Designing a nanobody against NEDD8

A binder at this site on the ubiquitin-like protein NEDD8 faces mixed chemistry: nonpolar side chains lie among charged residues and exposed backbone. Covering nonpolar surface is generally favorable, but any polar group stripped of water needs a new partner.

Target sequence: MLIKVKTLTGKEIEIDIEPTDKVERIKERVEEKEGIPPQQQRLIYSGKQMNDEKTAADYKIQGGSVLHLVLALRGGEVLHCPTSLLLTL

Starting nanobody: EVQLVESGGGLVQAGDSLRLSCTASGRISSTDYMAWFRQAPGKEREFVSVIVRAVGYTDYADSVRGRFSISADSAKNTVYLQMNSLKPEDTAVYYCAVDRVALSPSGRPYLRPLHWGQGTQVTVSS

The two are predicted to dock like this:
Amino acid sequence: MLIKVKTLTGKEIEIDIEPTDKVERIKERVEEKEGIPPQQQRLIYSGKQMNDEKTAADYKIQGGSVLHLVLALRGGEVLHCPTSLLLTL
Amino acid sequence: EVQLVESGGGLVQAGDSLRLSCTASGRISSTDYMAWFRQAPGKEREFVSVIVRAVGYTDYADSVRGRFSISADSAKNTVYLQMNSLKPEDTAVYYCAVDRVALSPSGRPYLRPLHWGQGTQVTVSS
């Protein structure tokens, strides 16, 4: 079945999945298209963050469903201290 | 231009609760990452919590998971950090931050820092 993954920049990608596919497999398909490692991915469906060990069927995902992709935060690498604050230290 | 103003810091005892607020003075997209960071004396700044309002995503550092709760008032450009069961180890300056997803020239997404607040001091005595 074809589903859509929508990013926060508004980009939509289509992936073909089975109801028995785990969320971690969905993240691998996203990596194939976007180059984002699965560990940096968070998938949101119907306001719920999806668990890697659950399947598409567990979330009642159907053909034409839209998943939301957000990037995970990793320590300080993703968010940075303002330059002006660093200069005053 | 957007400015972030944190408030709600103070001196409390271990086991107490505090609620921090961060209000933006301008427009922030609901797709932006609104986050809390903290920095204790002599330590590096560390991630505490994040919310993305557009999709209802929240996350927490392991050191605060189950004790802290992030929320947002979508109508007011305000994010809150409810801090329960405070410990002396939570003593830090807490910073509000806004990041936006951007694309590199190669098309890879990354988070671009947009704004930081001035910080609010939280002190937890034993």

None of these binders has been made or assayed, and all structures and outcomes are predictions. Residues are numbered sequentially along each chain, not by an antibody scheme. The current lead is the best design so far, initially the starting nanobody.

Q: What does Y33V/D59W, in the binder's CDR1 and CDR2 loops, do?

A: It is predicted to be very damaging and is dropped. Binder Tyr33 lies against target Leu8 and Leu73 and hydrogen-bonds to the Leu71 backbone, while binder Asp59 grazes target Arg42. Valine's side chain cannot make that bond, but the variant has no reliable pose, and either change could be responsible.

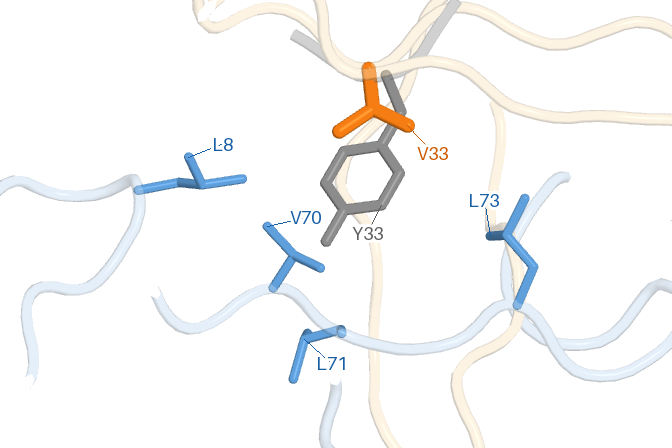
Y33V, overlaid on the earlier pose near target Leu8, Val70, Leu71 and Leu73, with the old side chain gray, the new orange and the target blue. Throughout, dashed lines are the polar contacts of just the one model drawn; some don't hold up in repeat predictions, and the text doesn't count them.

Q: How does Y33N/Y57Q/L103W, with a change in each CDR, fare?

A: It underperforms badly in silico. Besides Tyr33, it replaces binder Tyr57, which spans target Arg42, Ile44, Gln49 and Val70, and binder Leu103, which meets target Thr9. Losing two rings plausibly costs packing, though the variant cannot be placed with confidence.

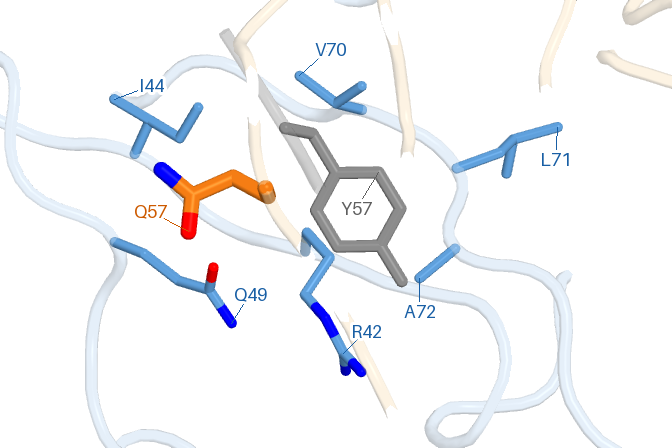
Y57Q beside target Arg42, Ile44, Gln49 and Val70.

Q: What happens when D99N removes a charge from CDR3?

A: The predicted effect is negative, so the current lead stays. Binder Asp99 rests against target Leu79. Asparagine is similar in size, and without a dependable pose the contacts offer no explanation.

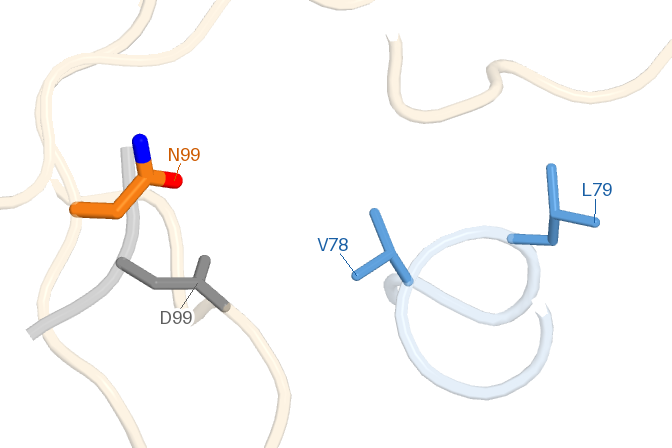
D99N near target Val78 and Leu79.

Q: What about S104N, also in CDR3?

A: It is predicted to be tolerated, with no gain, and is not kept. Neither side chain holds a steady target contact. The pose shifts, and target Leu73 trades contact with binder Tyr33 for binder Leu111.

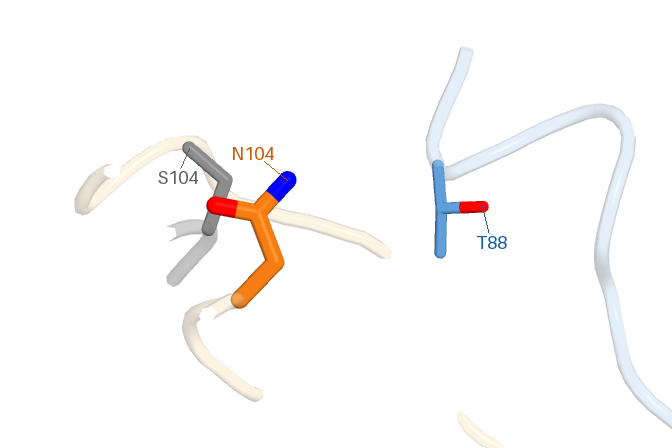
S104N with target Thr88.

Q: How does V55L/D99F/L111N compare?

A: It is expected to be a stronger binder and becomes the current lead. In CDR2, Leu55 keeps valine's contact with target His68 and adds Ile44. In CDR3, Phe99 meets target Leu73 instead of Leu79. Binder Asn111 gives up leucine's contact with target Val78, touches Leu73 and Glu77, and hydrogen-bonds to the Ala72 backbone. The pose shifts, and binder Tyr33 gains target Val70. Added nonpolar cover and a backbone partner may both help, but no change is isolated.

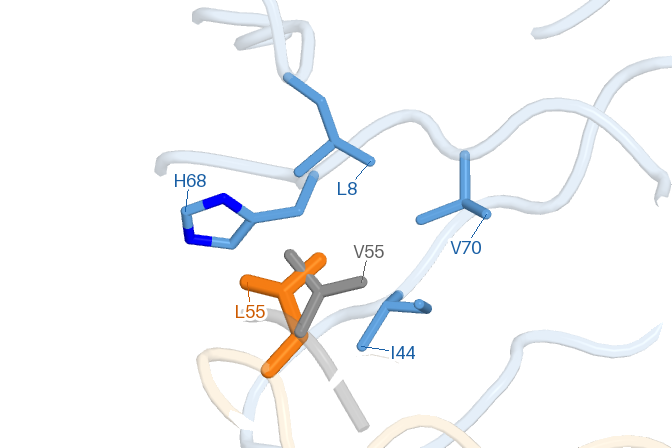
V55L among target Leu8, Ile44, His68 and Val70.

Q: What does a larger ring, Y33W, do?

A: The variant is far inferior by the score. Binder Tyr33 fits against target Leu8, Val70 and Leu73 while bonding to the Leu71 backbone. Tryptophan yields no trustworthy pose, suggesting that aromatic character cannot replace tyrosine's shape and hydroxyl.

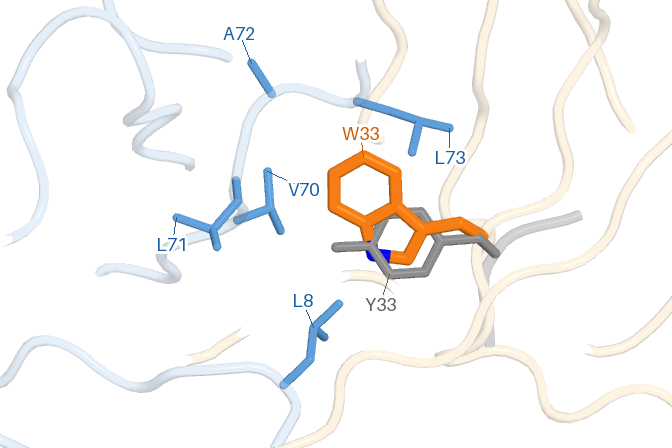
Y33W beside target Leu8, Val70, Leu71 and Leu73.

Q: What follows from A35F/F99T/S104D/Y110W?

A: A much weaker binder is expected. Binder Phe99 loses the ring that meets target Leu73. The other sites make only glancing contacts: CDR1 Ala35 with target Leu73, CDR3 Ser104 with target Pro82, and CDR3 Tyr110 with target Leu71 and Cys81. Lost packing or crowding is possible, but the new pose is uncertain.

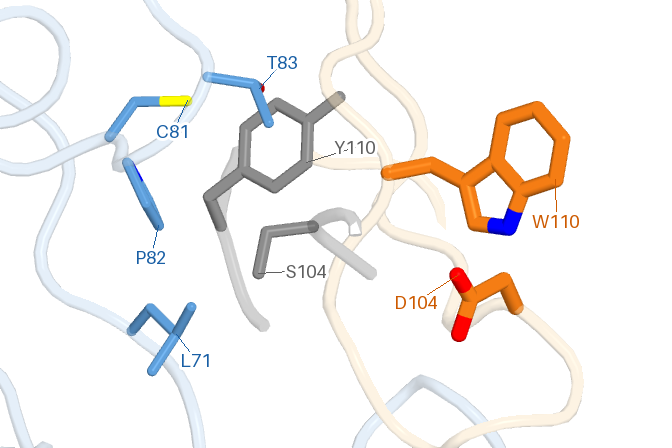
Y110W and S104D, overlaid on the earlier pose near target Leu71, Cys81 and Pro82.

Q: What is the effect of A54S/L103Y?

A: The pair is predicted to be advantageous and is carried forward. Neither original residue has a steady contact in the current lead. Now CDR2 Ser54 brushes target Leu8, and CDR3 Tyr103 lies against target Thr9 and hydrogen-bonds to it. Tyrosine suits threonine's mix of methyl and hydroxyl, although the changes are not tested apart.

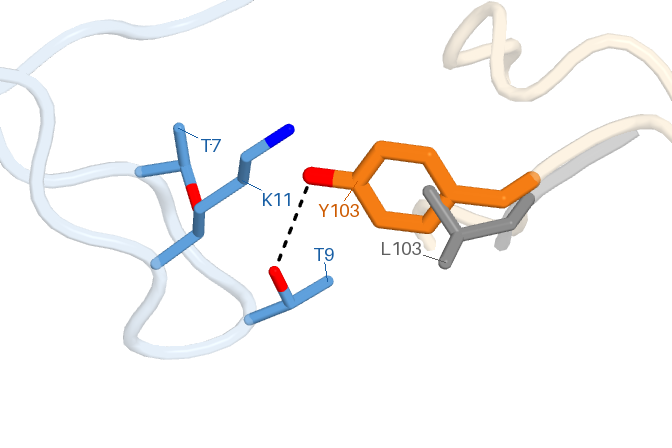
L103Y near target Thr7, Thr9 and Lys11.

Q: How does Y33D fare?

A: Its predicted effect is strongly negative. Binder Asp33 touches target Leu73 but loses tyrosine's contacts with Leu8 and Val70 and its bond to Leu71. The pose moves, and binder framework residue Phe37 loses target Leu73. A short, charged side chain seems ill suited to these nonpolar surroundings.

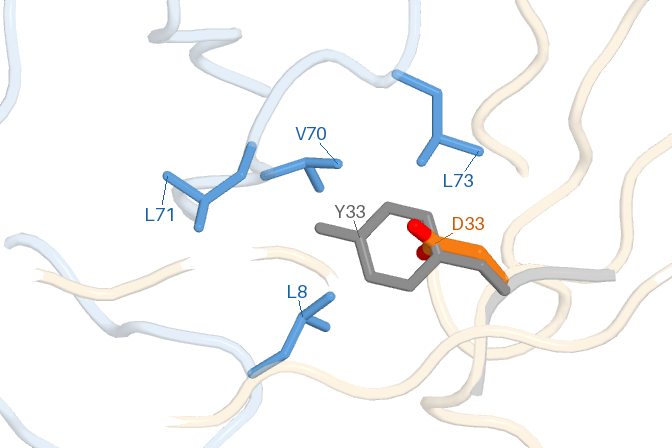
Y33D with target Leu8, Val70, Leu71 and Leu73.

Q: What does V101L do in CDR3?

A: It outperforms the current lead in silico and replaces it. Both side chains contact target Leu8, Thr9 and Leu71, and binder Tyr103 loses its hydrogen bond to target Thr9. Leucine may fill the space more fully, but the contacts alone do not explain the gain.

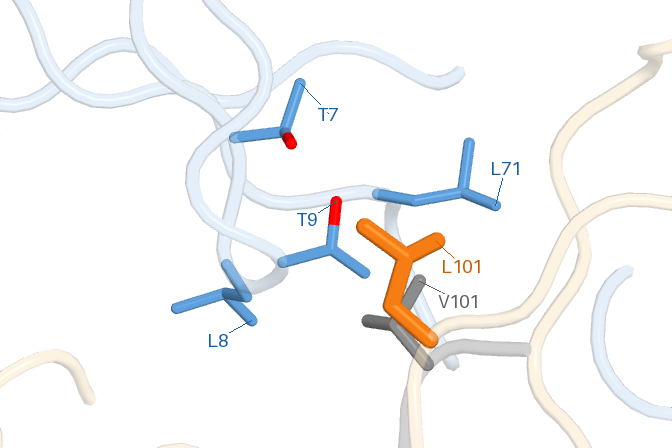
V101L among target Thr7, Leu8, Thr9 and Leu71.

Q: How does V50F/S104N compare?

A: It is about level by the score and is not adopted. In CDR2, Phe50 extends valine's contact with target Leu73 to Val70 and Ala72, while binder residue 104 remains unengaged. Binder Tyr57 gains a hydrogen bond to target Gln49, and binder Arg65 no longer sits near the like-charged target Arg74. These attractive features bring no net predicted benefit.

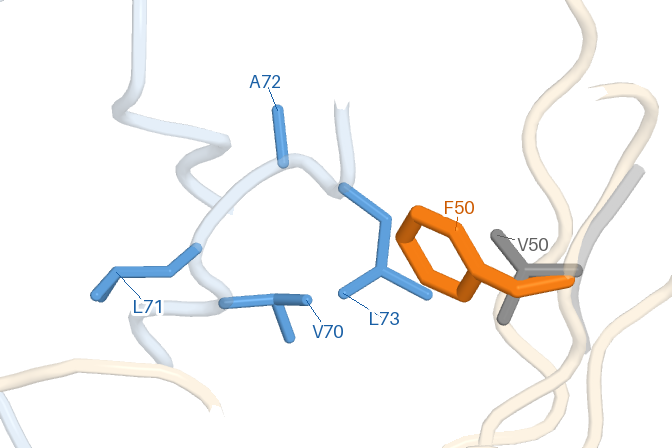
V50F beside target Val70, Ala72 and Leu73.

Q: And S104N alone, on the current lead?

A: The predicted effect is neutral, and serine stays. Again, neither residue makes lasting contact with the target, which probably accounts for the indifference.

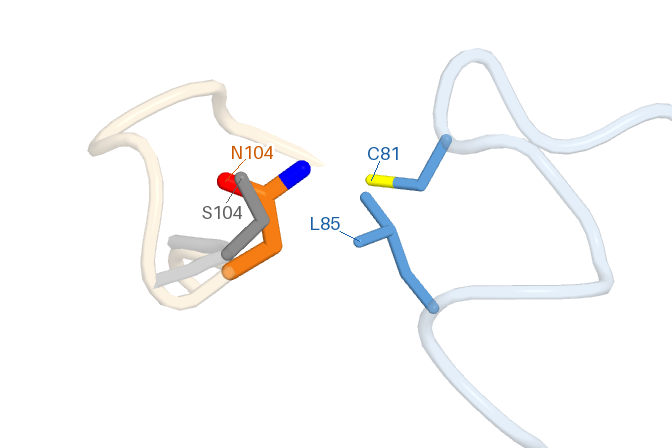
S104N with target Cys81 and Leu85.

Q: What comes of L55W/D59E/P109V/P113Q?

A: The set is predicted to be severely damaging. In the current lead, Leu55 nestles against target Leu8, Ile44 and His68, and binder Asp59 forms a salt bridge with target Arg42 and touches Arg74. In CDR3, Pro109 meets target Ile36, and Pro113 skims target Leu89. Tryptophan might crowd its site, and losing prolines might loosen the loop, but no credible pose emerges to tell.

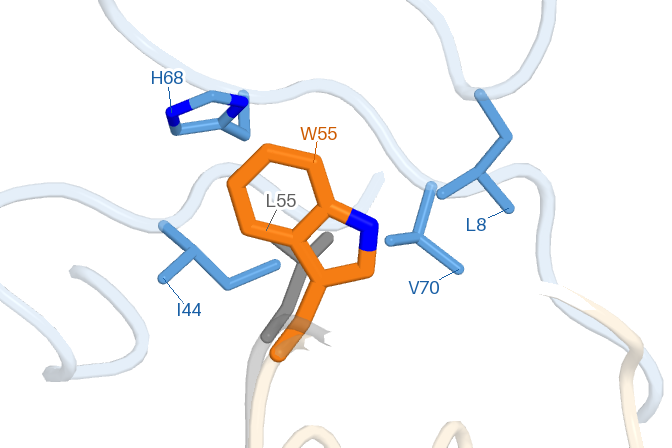
L55W, overlaid on the earlier pose near target Leu8, Ile44 and His68.

Q: How does Y33D/Y57F/L101Y/P113L perform?

A: It underperforms in silico. Binder Asp33 retains only target Leu73, losing the backbone bond. Binder Phe57 keeps tyrosine's partners, Tyr101 adds target Thr7, and Leu113, like proline, just reaches target Leu89. Binder Phe37 and Tyr103 lose target Leu73 and Thr9, respectively. Y33D is the likeliest cause, given its effect alone.

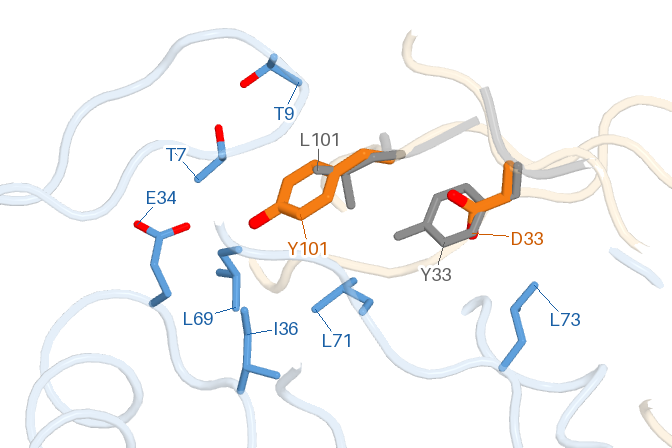
L101Y and Y33D near target Thr7, Thr9, Leu71 and Leu73.

Q: What is the result of V50F/D59E/S104N/Y110A?

A: It is superior by the score and becomes the current lead. Binder Phe50 adds target Val70 to Leu73. Binder Glu59 keeps the salt bridge to target Arg42 and lies against it, leaving Arg74. Binder Ala110 loses tyrosine's contact with target His80, and binder Asn104 stays unengaged. Binder Tyr57 and Tyr103 gain hydrogen bonds to target Gln49 and Glu34, respectively, and binder Arg65 parts from target Arg74. Since V50F/S104N is neutral, the gain seems to need D59E, Y110A or both, perhaps together with Phe50.

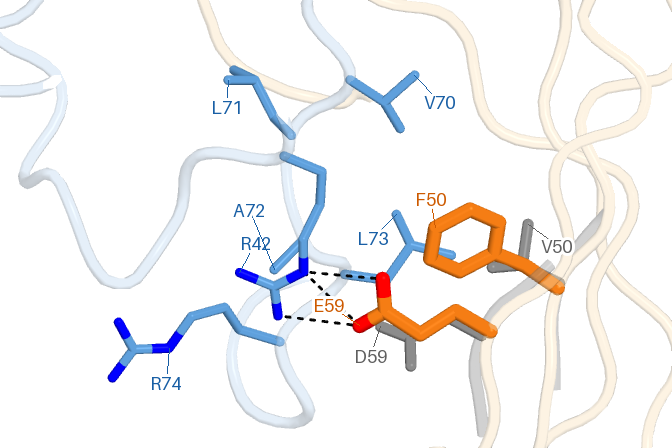
D59E and V50F beside target Arg42, Val70, Leu73 and Arg74.

Q: What does T31V/L55I do?

A: The variant is expected to be a far weaker binder and is discarded. CDR1 residue 31 still grazes target Leu8, and binder residue 55 still meets target His68, although binder Pro109 loses target Glu34. So little difference in contacts leaves the large drop unexplained.

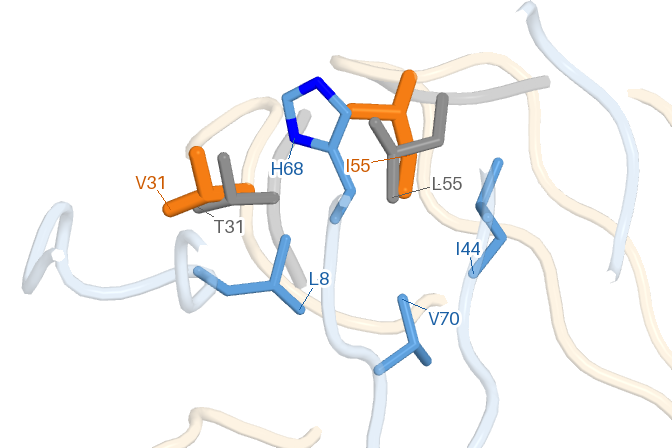
L55I and T31V near target Leu8, Ile44 and His68.

The best design overall carries V50F/A54S/V55L/D59E/D99F/V101L/L103Y/S104N/Y110A/L111N. It far outperforms the starting nanobody in silico, and its interface is modelled with confidence.

Final sequence: EVQLVESGGGLVQAGDSLRLSCTASGRISSTDYMAWFRQAPGKEREFVSFIVRSLGYTEYADSVRGRFSISADSAKNTVYLQMNSLKPEDTAVYYCAVFRLAYNPSGRPANRPLHWGQGTQVTVSS

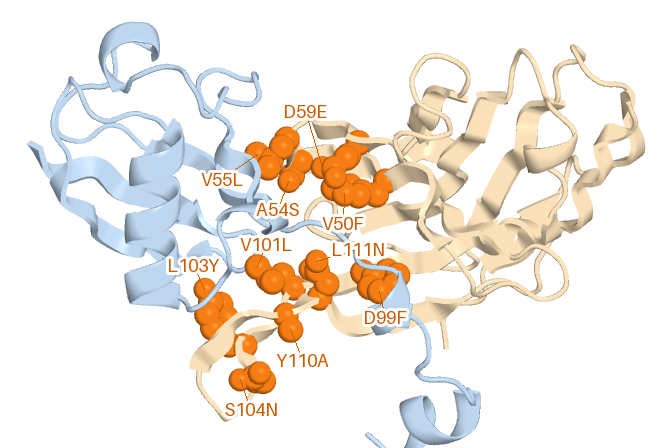
The final complex, with the target pale blue, the binder pale orange and the changed side chains as orange spheres.

The predictions favor a binder that covers target Leu8, Ile44, Val70, Leu71 and Leu73 while pairing nearby polar groups. Binder Tyr33 is central, combining a ring with a bond to the target backbone. Around it, the favored binder has tyrosine at 57 and leucine at 101. Leu55, Phe99, Tyr103 and the backbone-bonding Asn111 are also favored, though only as parts of combined changes, and an acidic residue at 59 complements target Arg42. Binder position 104 accepts serine or asparagine alike. The predictions argue against replacing Tyr33 and advise caution with Asn99, with tryptophan or isoleucine at 55, and with removing the CDR3 prolines, although the evidence on position 55 and the prolines comes from grouped changes.